Side-chain chemistry at a minibinder interface with RidA

A protein surface that mixes hydrocarbon, exposed backbone and charged groups poses a chemical problem: a binder must cover the nonpolar parts without stripping polar groups of water and leaving them unpaired. The site considered here, on the enamine deaminase RidA from Microvirga, spreads such a mixture over loops and helices. The binder is a helical minibinder of 91 residues. Every structure and effect described is a prediction, and none rests on a binding measurement.

Target sequence: MTIVPPPLAPPLREINPPQWPSPRGYSHAMAGTGTFVFVGGQIATDDAGRVTSVGLVPQARQALRNVRTVLAEAGGTPEHIAQMTWYVLDIDHYRMLLPELGVVYREVMGSHYPAMVLVEVTGLVEPTAIVEIAATAILPAGHRYHSVPKA

Starting binder sequence: NNYLERAFNRFYRTVRGFQYLFEGSTDHDDERFLREAALALRFFLMKSRQYLRQARREGYSRRLQRRIRKLIRFVFRFLQYVKREIRRVQQ

In silico complex, binder last:
């Protein structure tokens, strides 16, 4: 007897008011059903738990990689991210580096652009961190498909 | 009424954190690392100059203005050092 796993639940649904300008690099909302994964705030720690990257671009790269790593432990991929929040120490720094940060985002997350929040904060717990990124993902029921077993 | 000085103090700590990370790095022969450092230092230089202009415009103390000018000089020299290192590793 061959057991075929159920198909993946529909992907997250992007929701943008149709009369608004089309967003680029984000979505106004994402909707979905399934298991919620709340990825805690990630800073640019390496696998030994130390912040070693200098500057906003490499720290954002590493923080995004850490979000991806934590999500992968739950069986998720960037396409499962419904909302992402960036906390930065300096919003002018972020604005200055938008092109570079866009490249880094695409490098790590691909072309998936969830609902986005980016705000300036006056401090982060780690003294050398200048960015922290949190995310919420939705994994469909049976978020893993198996190959058809050889019988 | 020390809003600018508190904002500058937070910014100063950010620059010192950057210095700590740079000096602790083993990547000083990596061109990408050096270019990313230069990019951060260009921002720090621009932002430091903004703090000085605002401190002058709003009449903040000469002591604060001297602290900001010292940081501008430090960041400028640091940027020049990193630019020289970029040229070294390109050759």
């Amino acid at each position: 007897m061959t057991i075929v796993p159920p198909p993946l639940a529909p992907p997250l649904r992007e929701i943008n008011p149709p009369q608004w300008p089309s967003p680029r690099g984000y979505s106004h909302a994402m909707a979905g059903t399934g298991t919620f994964v709340f990825v805690g705030g990630q800073i640019a720690t390496d696998d030994a738990g130390r912040v070693t990257s200098v500057g906003l671009v490499p720290q954002a790269r590493q923080a995004l990689r850490n979000v991806r790593t934590v999500l992968a432990e739950a069986g998720g991929t960037p396409e499962h991210i419904a909302q992402m929040t960036w906390y930065v120490l300096d919003i002018d720094h972020y604005r200055m580096l938008l092109p570079e940060l866009g490249v880094v985002y695409r490098e790590v997350m691909g072309s998936h652009y969830p609902a986005m929040v980016l705000v300036e904060v006056t401090g982060l717990v780690e003294p050398t961190a200048i960015v922290e990124i949190a995310a919420t993902a939705i994994l469909p029921a049976g978020h893993r498909y198996h190959s058809v077993p050889k019988a | 009424n020390n809003y600018l000085e508190r904002a500058f103090n937070r910014f100063y700590r950010t620059v010192r954190g950057f210095q700590y990370l740079f000096e602790g790095s083993t990547d000083h022969d990596d061109e990408r690392f050096l270019r990313e450092a230069a990019l951060a230092l260009r921002f720090f230089l621009m932002k430091s100059r903004q703090y000085l202009r605002q401190a002058r415009r709003e009449g903040y103390s000469r002591r604060l203005q001297r602290r900001i000018r010292k940081l501008i000089r430090f960041v400028f020299r640091f940027l020049q050092y990193v630019k020289r290192e970029i040229r070294r590793v390109q050759q």

Each mutant is made from, and compared with, the working design, meaning the best design so far. Mutations always refer to the binder.

1. With A37L and K47H, both in helix 2, the modelled interface deteriorates sharply. In the starting design, binder Ala37 only grazes target Val54, while binder Lys47 forms salt bridges with target Asp90 and Asp92. Histidine is shorter and mostly neutral, so it probably cannot replace that pairing, although the larger leucine may also contribute. The mutant cannot be placed reliably on the target and is discarded.

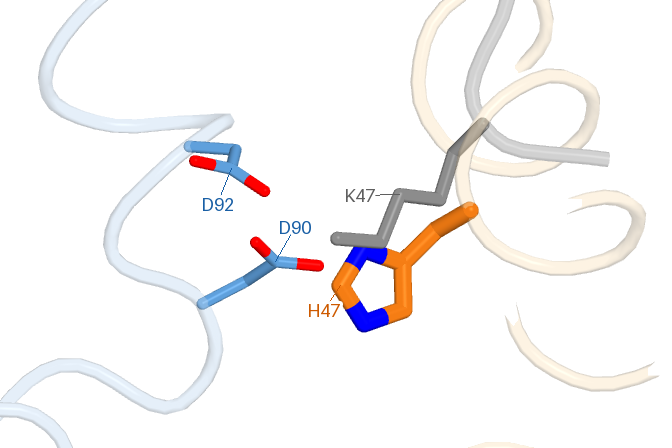
K47H is shown beside target Asp90 and Asp92, with the old side chain gray, the new one orange and target residues blue. Throughout, dashed lines are the polar contacts of just the one model drawn; the text goes by what most predictions agree on, which may be fewer bonds.

2. The helix 2 pair F33M and E36S is predicted to be harmless. Binder Met33 rests against target Val54 as the phenylalanine does, and binder Phe22 also comes to meet that valine. Binder Ser36 keeps the contact with target Pro58 and adds a hydrogen bond to the Val54 backbone. These additions bring no net advantage, so the working design stays unchanged.

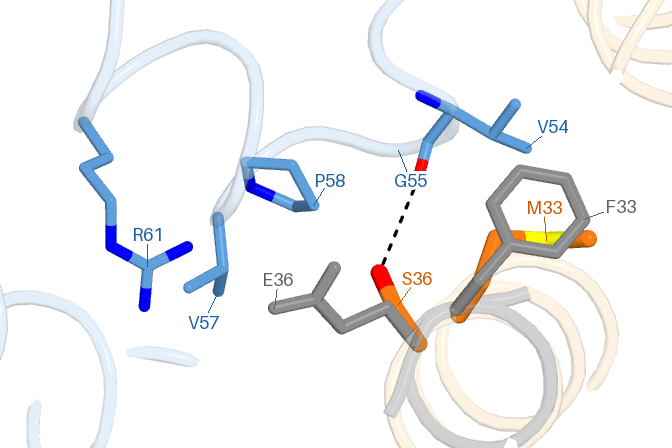
E36S and F33M are shown with target Val54, Val57, Pro58 and Arg61.

3. Combining L21M in helix 1 with L39G in helix 2 is predicted to be very harmful. Binder Leu21 ordinarily lies against target Val51, Thr52, Val54 and Thr128, and binder Leu39 against target Leu97. Glycine removes a nonpolar side chain and tends to destabilize helices, while methionine is more flexible than leucine. Either could explain why no dependable binding arrangement emerges, and neither is kept.

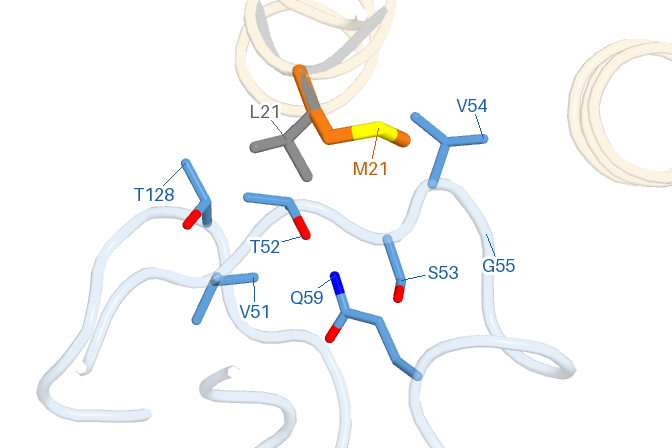
L21M is overlaid on the earlier design's pose, near target Val51, Thr52, Val54 and Thr128.

4. The modelled interface deteriorates severely under R10Y in helix 1 and F33W in helix 2. Before mutation, binder Arg10 touches target Thr122 and binder Phe33 touches target Val54. The new aromatic rings may be too bulky for these places, but the mutant's position is too uncertain to show this. It is set aside.

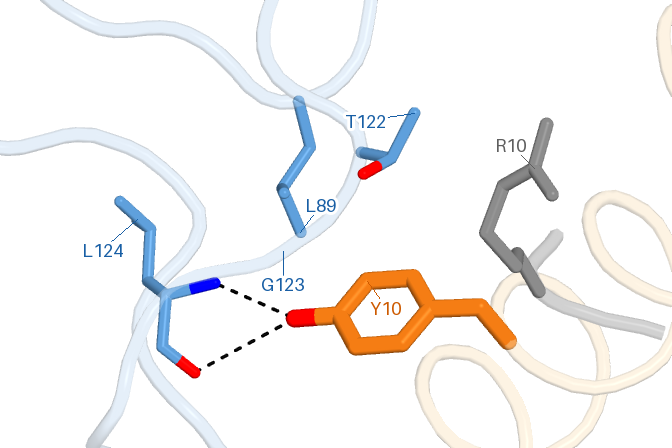
R10Y appears with target Leu89, Thr122, Gly123 and Leu124.

5. Y20S, L21M and F33V together are predicted to be strongly harmful. In the working design, binder Tyr20 on helix 1 brushes target Thr128, and binder Leu21 and Phe33 both cover target Val54. Shrinking two aromatic residues while altering the leucine plausibly weakens the cover over these loops. No trustworthy complex is obtained, and the mutations are dropped without any one being singled out.

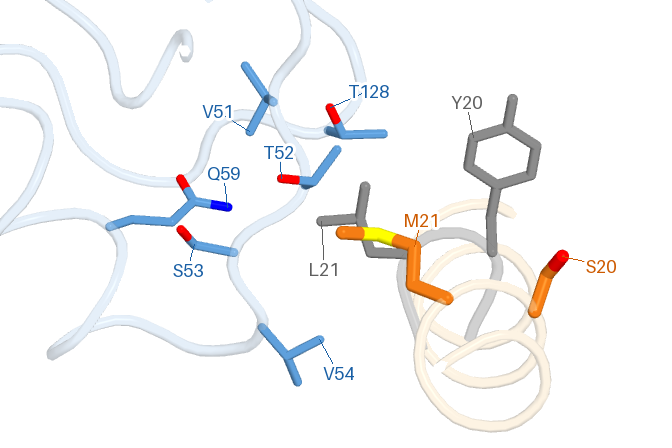
L21M and Y20S appear with target Val51, Thr52, Val54 and Thr128.

6. When helix 2 receives A40Y and K47Y, the modelled interface deteriorates greatly. Binder Ala40 sits just within reach of target Gly55, where tyrosine may not fit, and tyrosine at binder position 47 lacks the charge that pairs with target Asp90 and Asp92. Both explanations are inferences, since the mutant has no well-defined placement. The working design is retained.

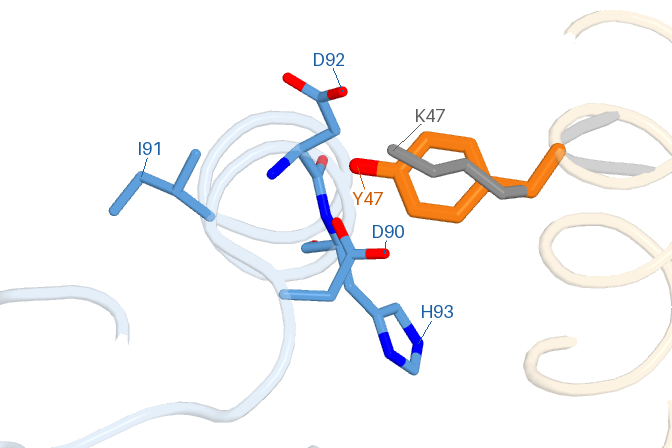
K47Y is superimposed on the earlier design's pose, beside target Asp90, Ile91, Asp92 and His93.

7. E36A and L39I leave the modelled interface about as good as before. Binder Ala36 still meets target Pro58, and binder Ile39 takes over the leucine's contact with target Leu97. In this background, modest nonpolar contact seems sufficient at both positions. Neither mutation is carried forward.

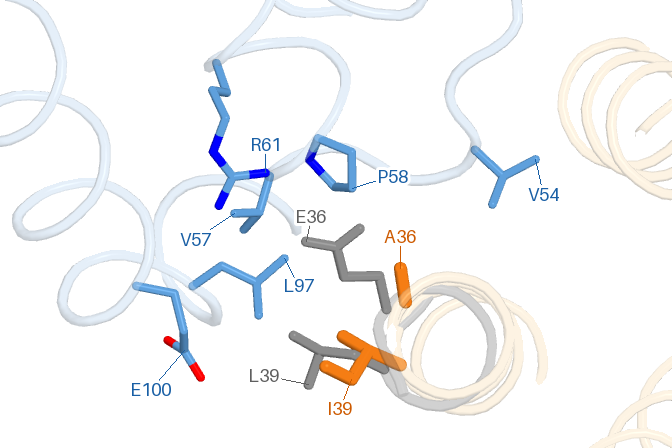
E36A and L39I are drawn with target Pro58, Arg61, Leu97 and Glu100.

8. Introducing S48L in helix 2 and I86A in helix 3 is predicted to be harmless. Neither position makes lasting contact with the target before or after mutation, which probably explains the tolerance. Elsewhere, binder Tyr20 settles against target Thr128, while binder Leu39 loses target Leu97. The starting sequence remains the working design.

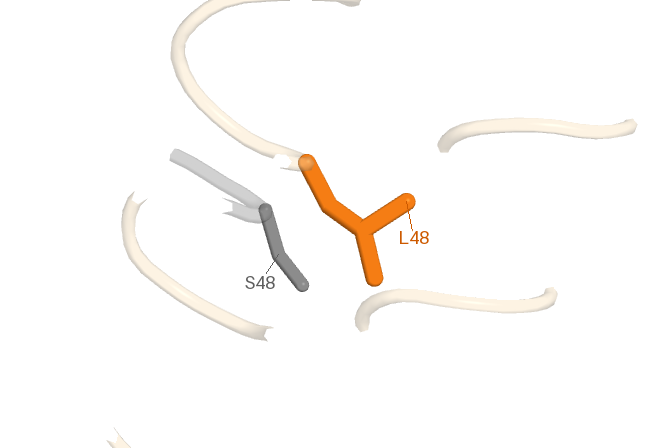
S48L is shown with no target residue near enough to be drawn.

9. For A40M with K47H, the prediction is a very harmful change. Methionine puts a long side chain where binder Ala40 approaches target Gly55, and histidine again replaces the lysine that pairs with target Asp90 and Asp92. The mutant lacks a reliable placement and is rejected. Every replacement of binder Lys47 so far fares badly, suggesting that its charge matters, though each comes with a second mutation.

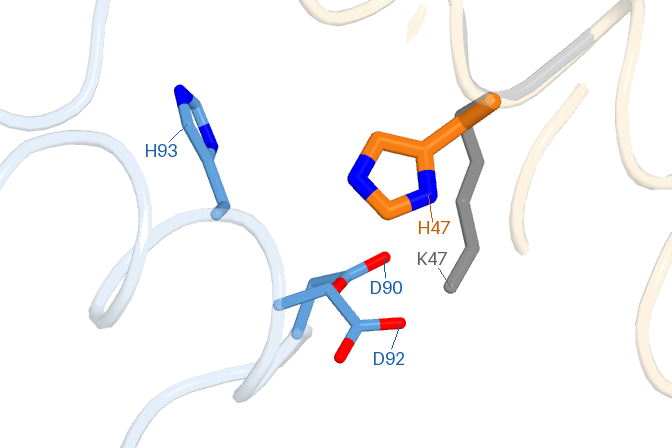
K47H is laid onto the earlier design's pose, next to target Asp90, Asp92 and His93.

10. With F11L and L21V, both in helix 1, the modelled interface improves. Binder Val21 touches target Val51, Thr52, Val54 and Thr128, just as leucine does, and binder position 11 has no persistent target contact in either form. The contacts therefore do not explain the gain. Both mutations enter the working design.

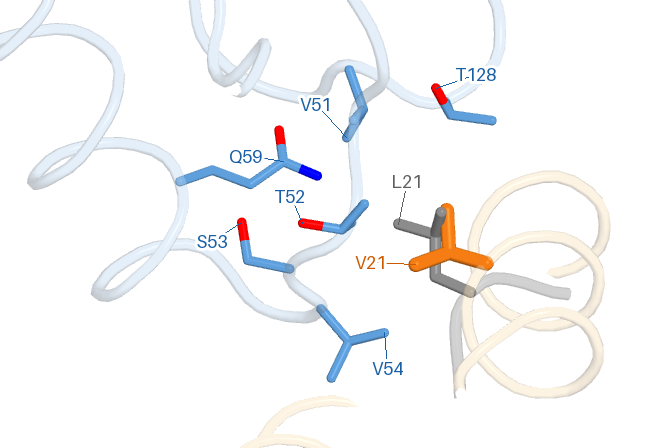
L21V is shown among target Val51, Thr52, Val54 and Thr128.

11. The helix 1 pair R10T and F18M is predicted to be helpful. Binder Thr10 keeps the arginine's contact with target Thr122, adds a hydrogen bond to its backbone and reaches target Leu89. Threonine, bearing both a hydroxyl and a methyl group, may suit this mixed spot. Binder Met18 preserves the contact with target Val54, and binder Phe43 regains its starting contact with target Asp92. Both mutations are carried forward, their separate contributions unresolved.

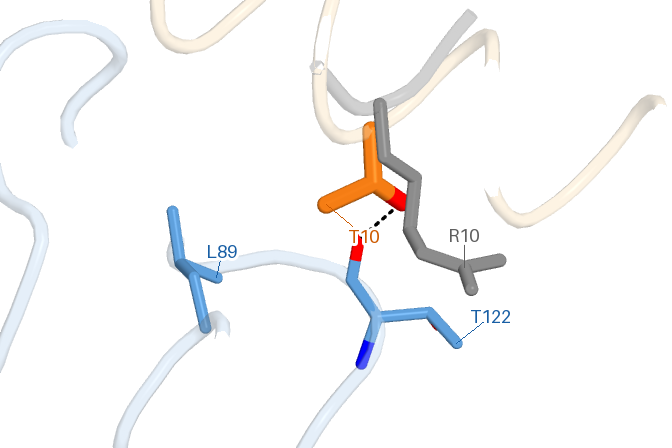
R10T is shown beside target Leu89 and Thr122.

12. M18F and V21L, which restore starting residues, are combined with A40D, and the modelled interface improves. Where alanine only skims target Gly55, binder Asp40 sits against it and forms hydrogen bonds with the target's Leu56 backbone and His93. A compact carboxylate appears well matched to these polar groups. Binder Phe18 covers target Gly55 as well as Val54, while binder Leu21 keeps target Val54 and Thr128 and trades Thr52 and Ser53 for Val51. Elsewhere, binder Phe22 gains target Val54, binder Glu36 gains target Val57, and binder Arg32 forms a salt bridge with target Glu107, although binder Thr10 loses target Leu89 and Thr122. All three mutations are adopted and share the credit.

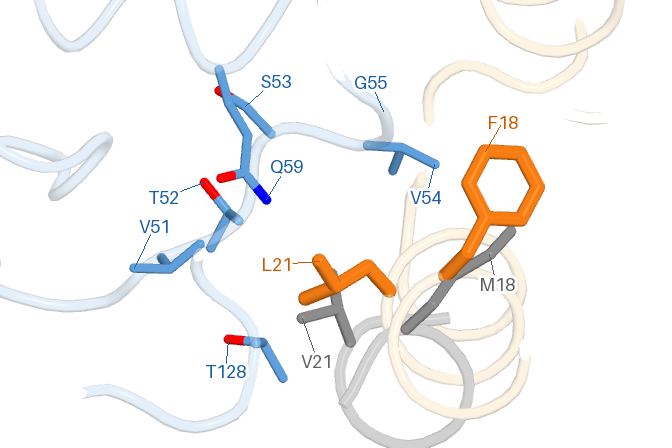
V21L and M18F are drawn with target Val51, Val54, Gly55 and Thr128.

13. Making F18H in helix 1 and F44R in helix 2 is predicted to be highly harmful. Binder His18 touches target Val54 and Ile130 but no longer Gly55, and binder Arg44 only brushes target His93, against which the phenylalanine rests. Binder Ala37 gains target Val54, but binder Leu21 and Phe22 lose it, and binder Glu36 loses target Val57. Replacing nonpolar rings with polar groups seems to loosen the surrounding packing. The working design stands.

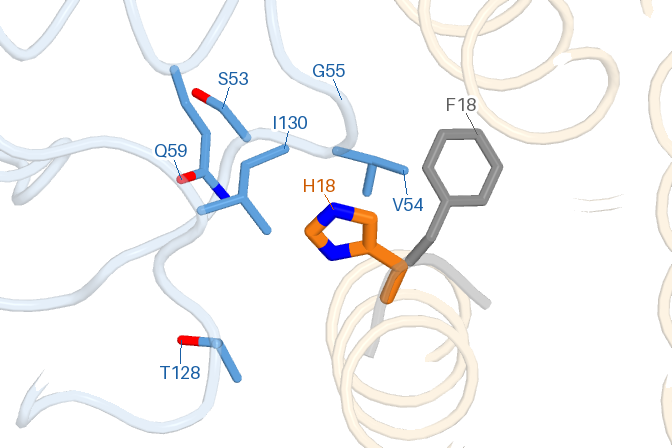
F18H appears with target Val54, Gly55 and Ile130.

14. Under F18L and D40N, the modelled interface deteriorates markedly. Binder Leu18 makes no sustained contact, giving up target Val54 and Gly55. Binder Asn40 retains target Gly55 and the hydrogen bond to His93 but loses the bond to the Leu56 backbone, perhaps because a neutral amide is a weaker acceptor. Binder Phe22 leaves target Val54, and binder Arg32 parts from both target Glu107 and the like-charged Arg61. Binder Thr10 recovers its earlier contacts without offsetting the damage, and the mutant is discarded.

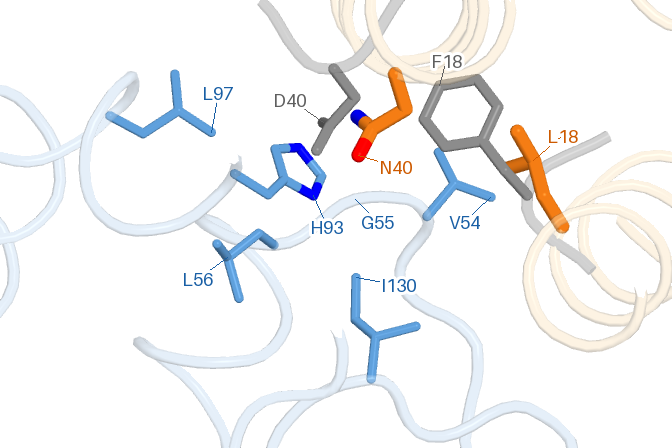
D40N and F18L appear with target Val54, Gly55, Leu56 and His93.

15. The combination of L21M, E36R and L39I is predicted to be severely harmful. Binder Met21 gains target Thr52 but loses Val54, and binder Ile39 retains only glancing contact with target Leu97. Binder Arg36 pairs with target Glu100 in place of the glutamate's salt bridge to target Arg61. The links from binder Arg32 to target Glu107 and from binder Asp40 to the target Leu56 backbone also disappear. Since L39I is tolerated in mutant 7, the other mutations are likelier causes, although the background differs. None is kept.

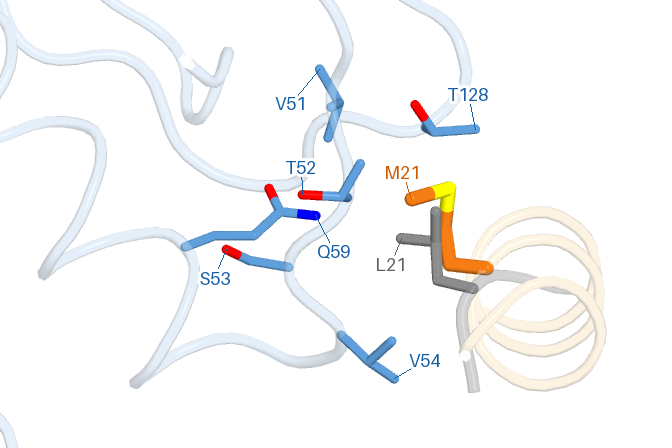
L21M is drawn among target Val51, Thr52, Val54 and Thr128.

16. With E36I and D40T, the modelled interface deteriorates steeply. Binder Ile36 keeps target Pro58 but loses Val57 and the Arg61 salt bridge. Binder Thr40 makes neither of the aspartate's hydrogen bonds, possibly for lack of reach and charge. Helix 1 appears to shift: its Thr10 and Arg13 bond to the target Thr122 backbone and its Tyr20 meets target Thr128, while its Phe18 leaves target Gly55 and its Leu21 and Phe22 leave target Val54. The working design is unchanged.

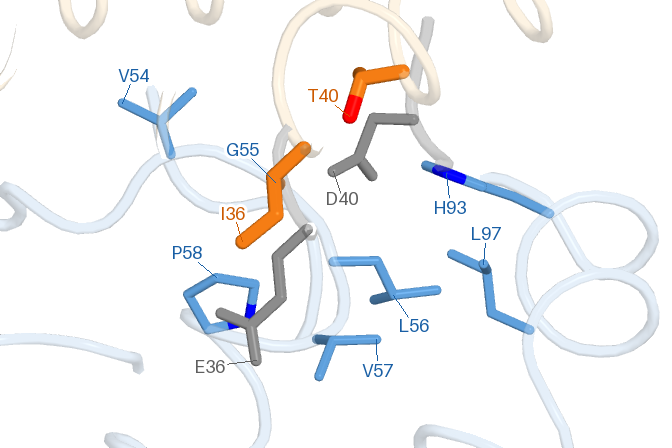
E36I and D40T are shown with target Gly55, Leu56, Val57, Pro58 and His93.

The best design overall is mutant 12, which differs from the start by R10T, F11L and A40D. Its interface is modelled with confidence and is predicted to be far better than the starting one.

Final binder sequence: NNYLERAFNTLYRTVRGFQYLFEGSTDHDDERFLREAALDLRFFLMKSRQYLRQARREGYSRRLQRRIRKLIRFVFRFLQYVKREIRRVQQ

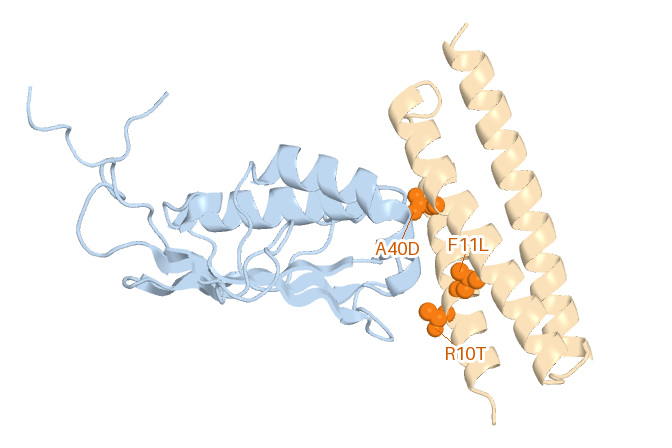
The whole final complex is shown with the target pale blue, the binder pale orange and side chains that differ from the start as orange spheres.

The predictions favor a binder that surrounds target Val54 with nonpolar side chains, here Phe18, Leu21, Phe22 and Phe33. Methionine at binder position 18 or 33 and valine at 21 are also accommodated in earlier backgrounds. At binder position 40 they favor aspartate, which can hydrogen bond to both the target's Leu56 backbone and His93. Along the same helix, binder Leu39 covers target Leu97, and the aromatic binder residues Phe43 and Phe44 lie against target His93, with Phe43 also reaching target Met96.

Complementary charges complete the favored pattern: binder Lys47 faces target Asp90 and Asp92, binder Glu36 faces target Arg61, and binder Arg32 faces target Glu107. Small residues at binder position 36 are tolerated in the starting background, and contacts near target Thr122 appear dispensable.

The predictions disfavor designs with bulky residues, asparagine or threonine at binder position 40, histidine or leucine at 18, methionine at 21, glycine at 39, arginine at 44, or no lysine at 47. Because every mutant carries several mutations, these warnings apply most firmly to the combinations described.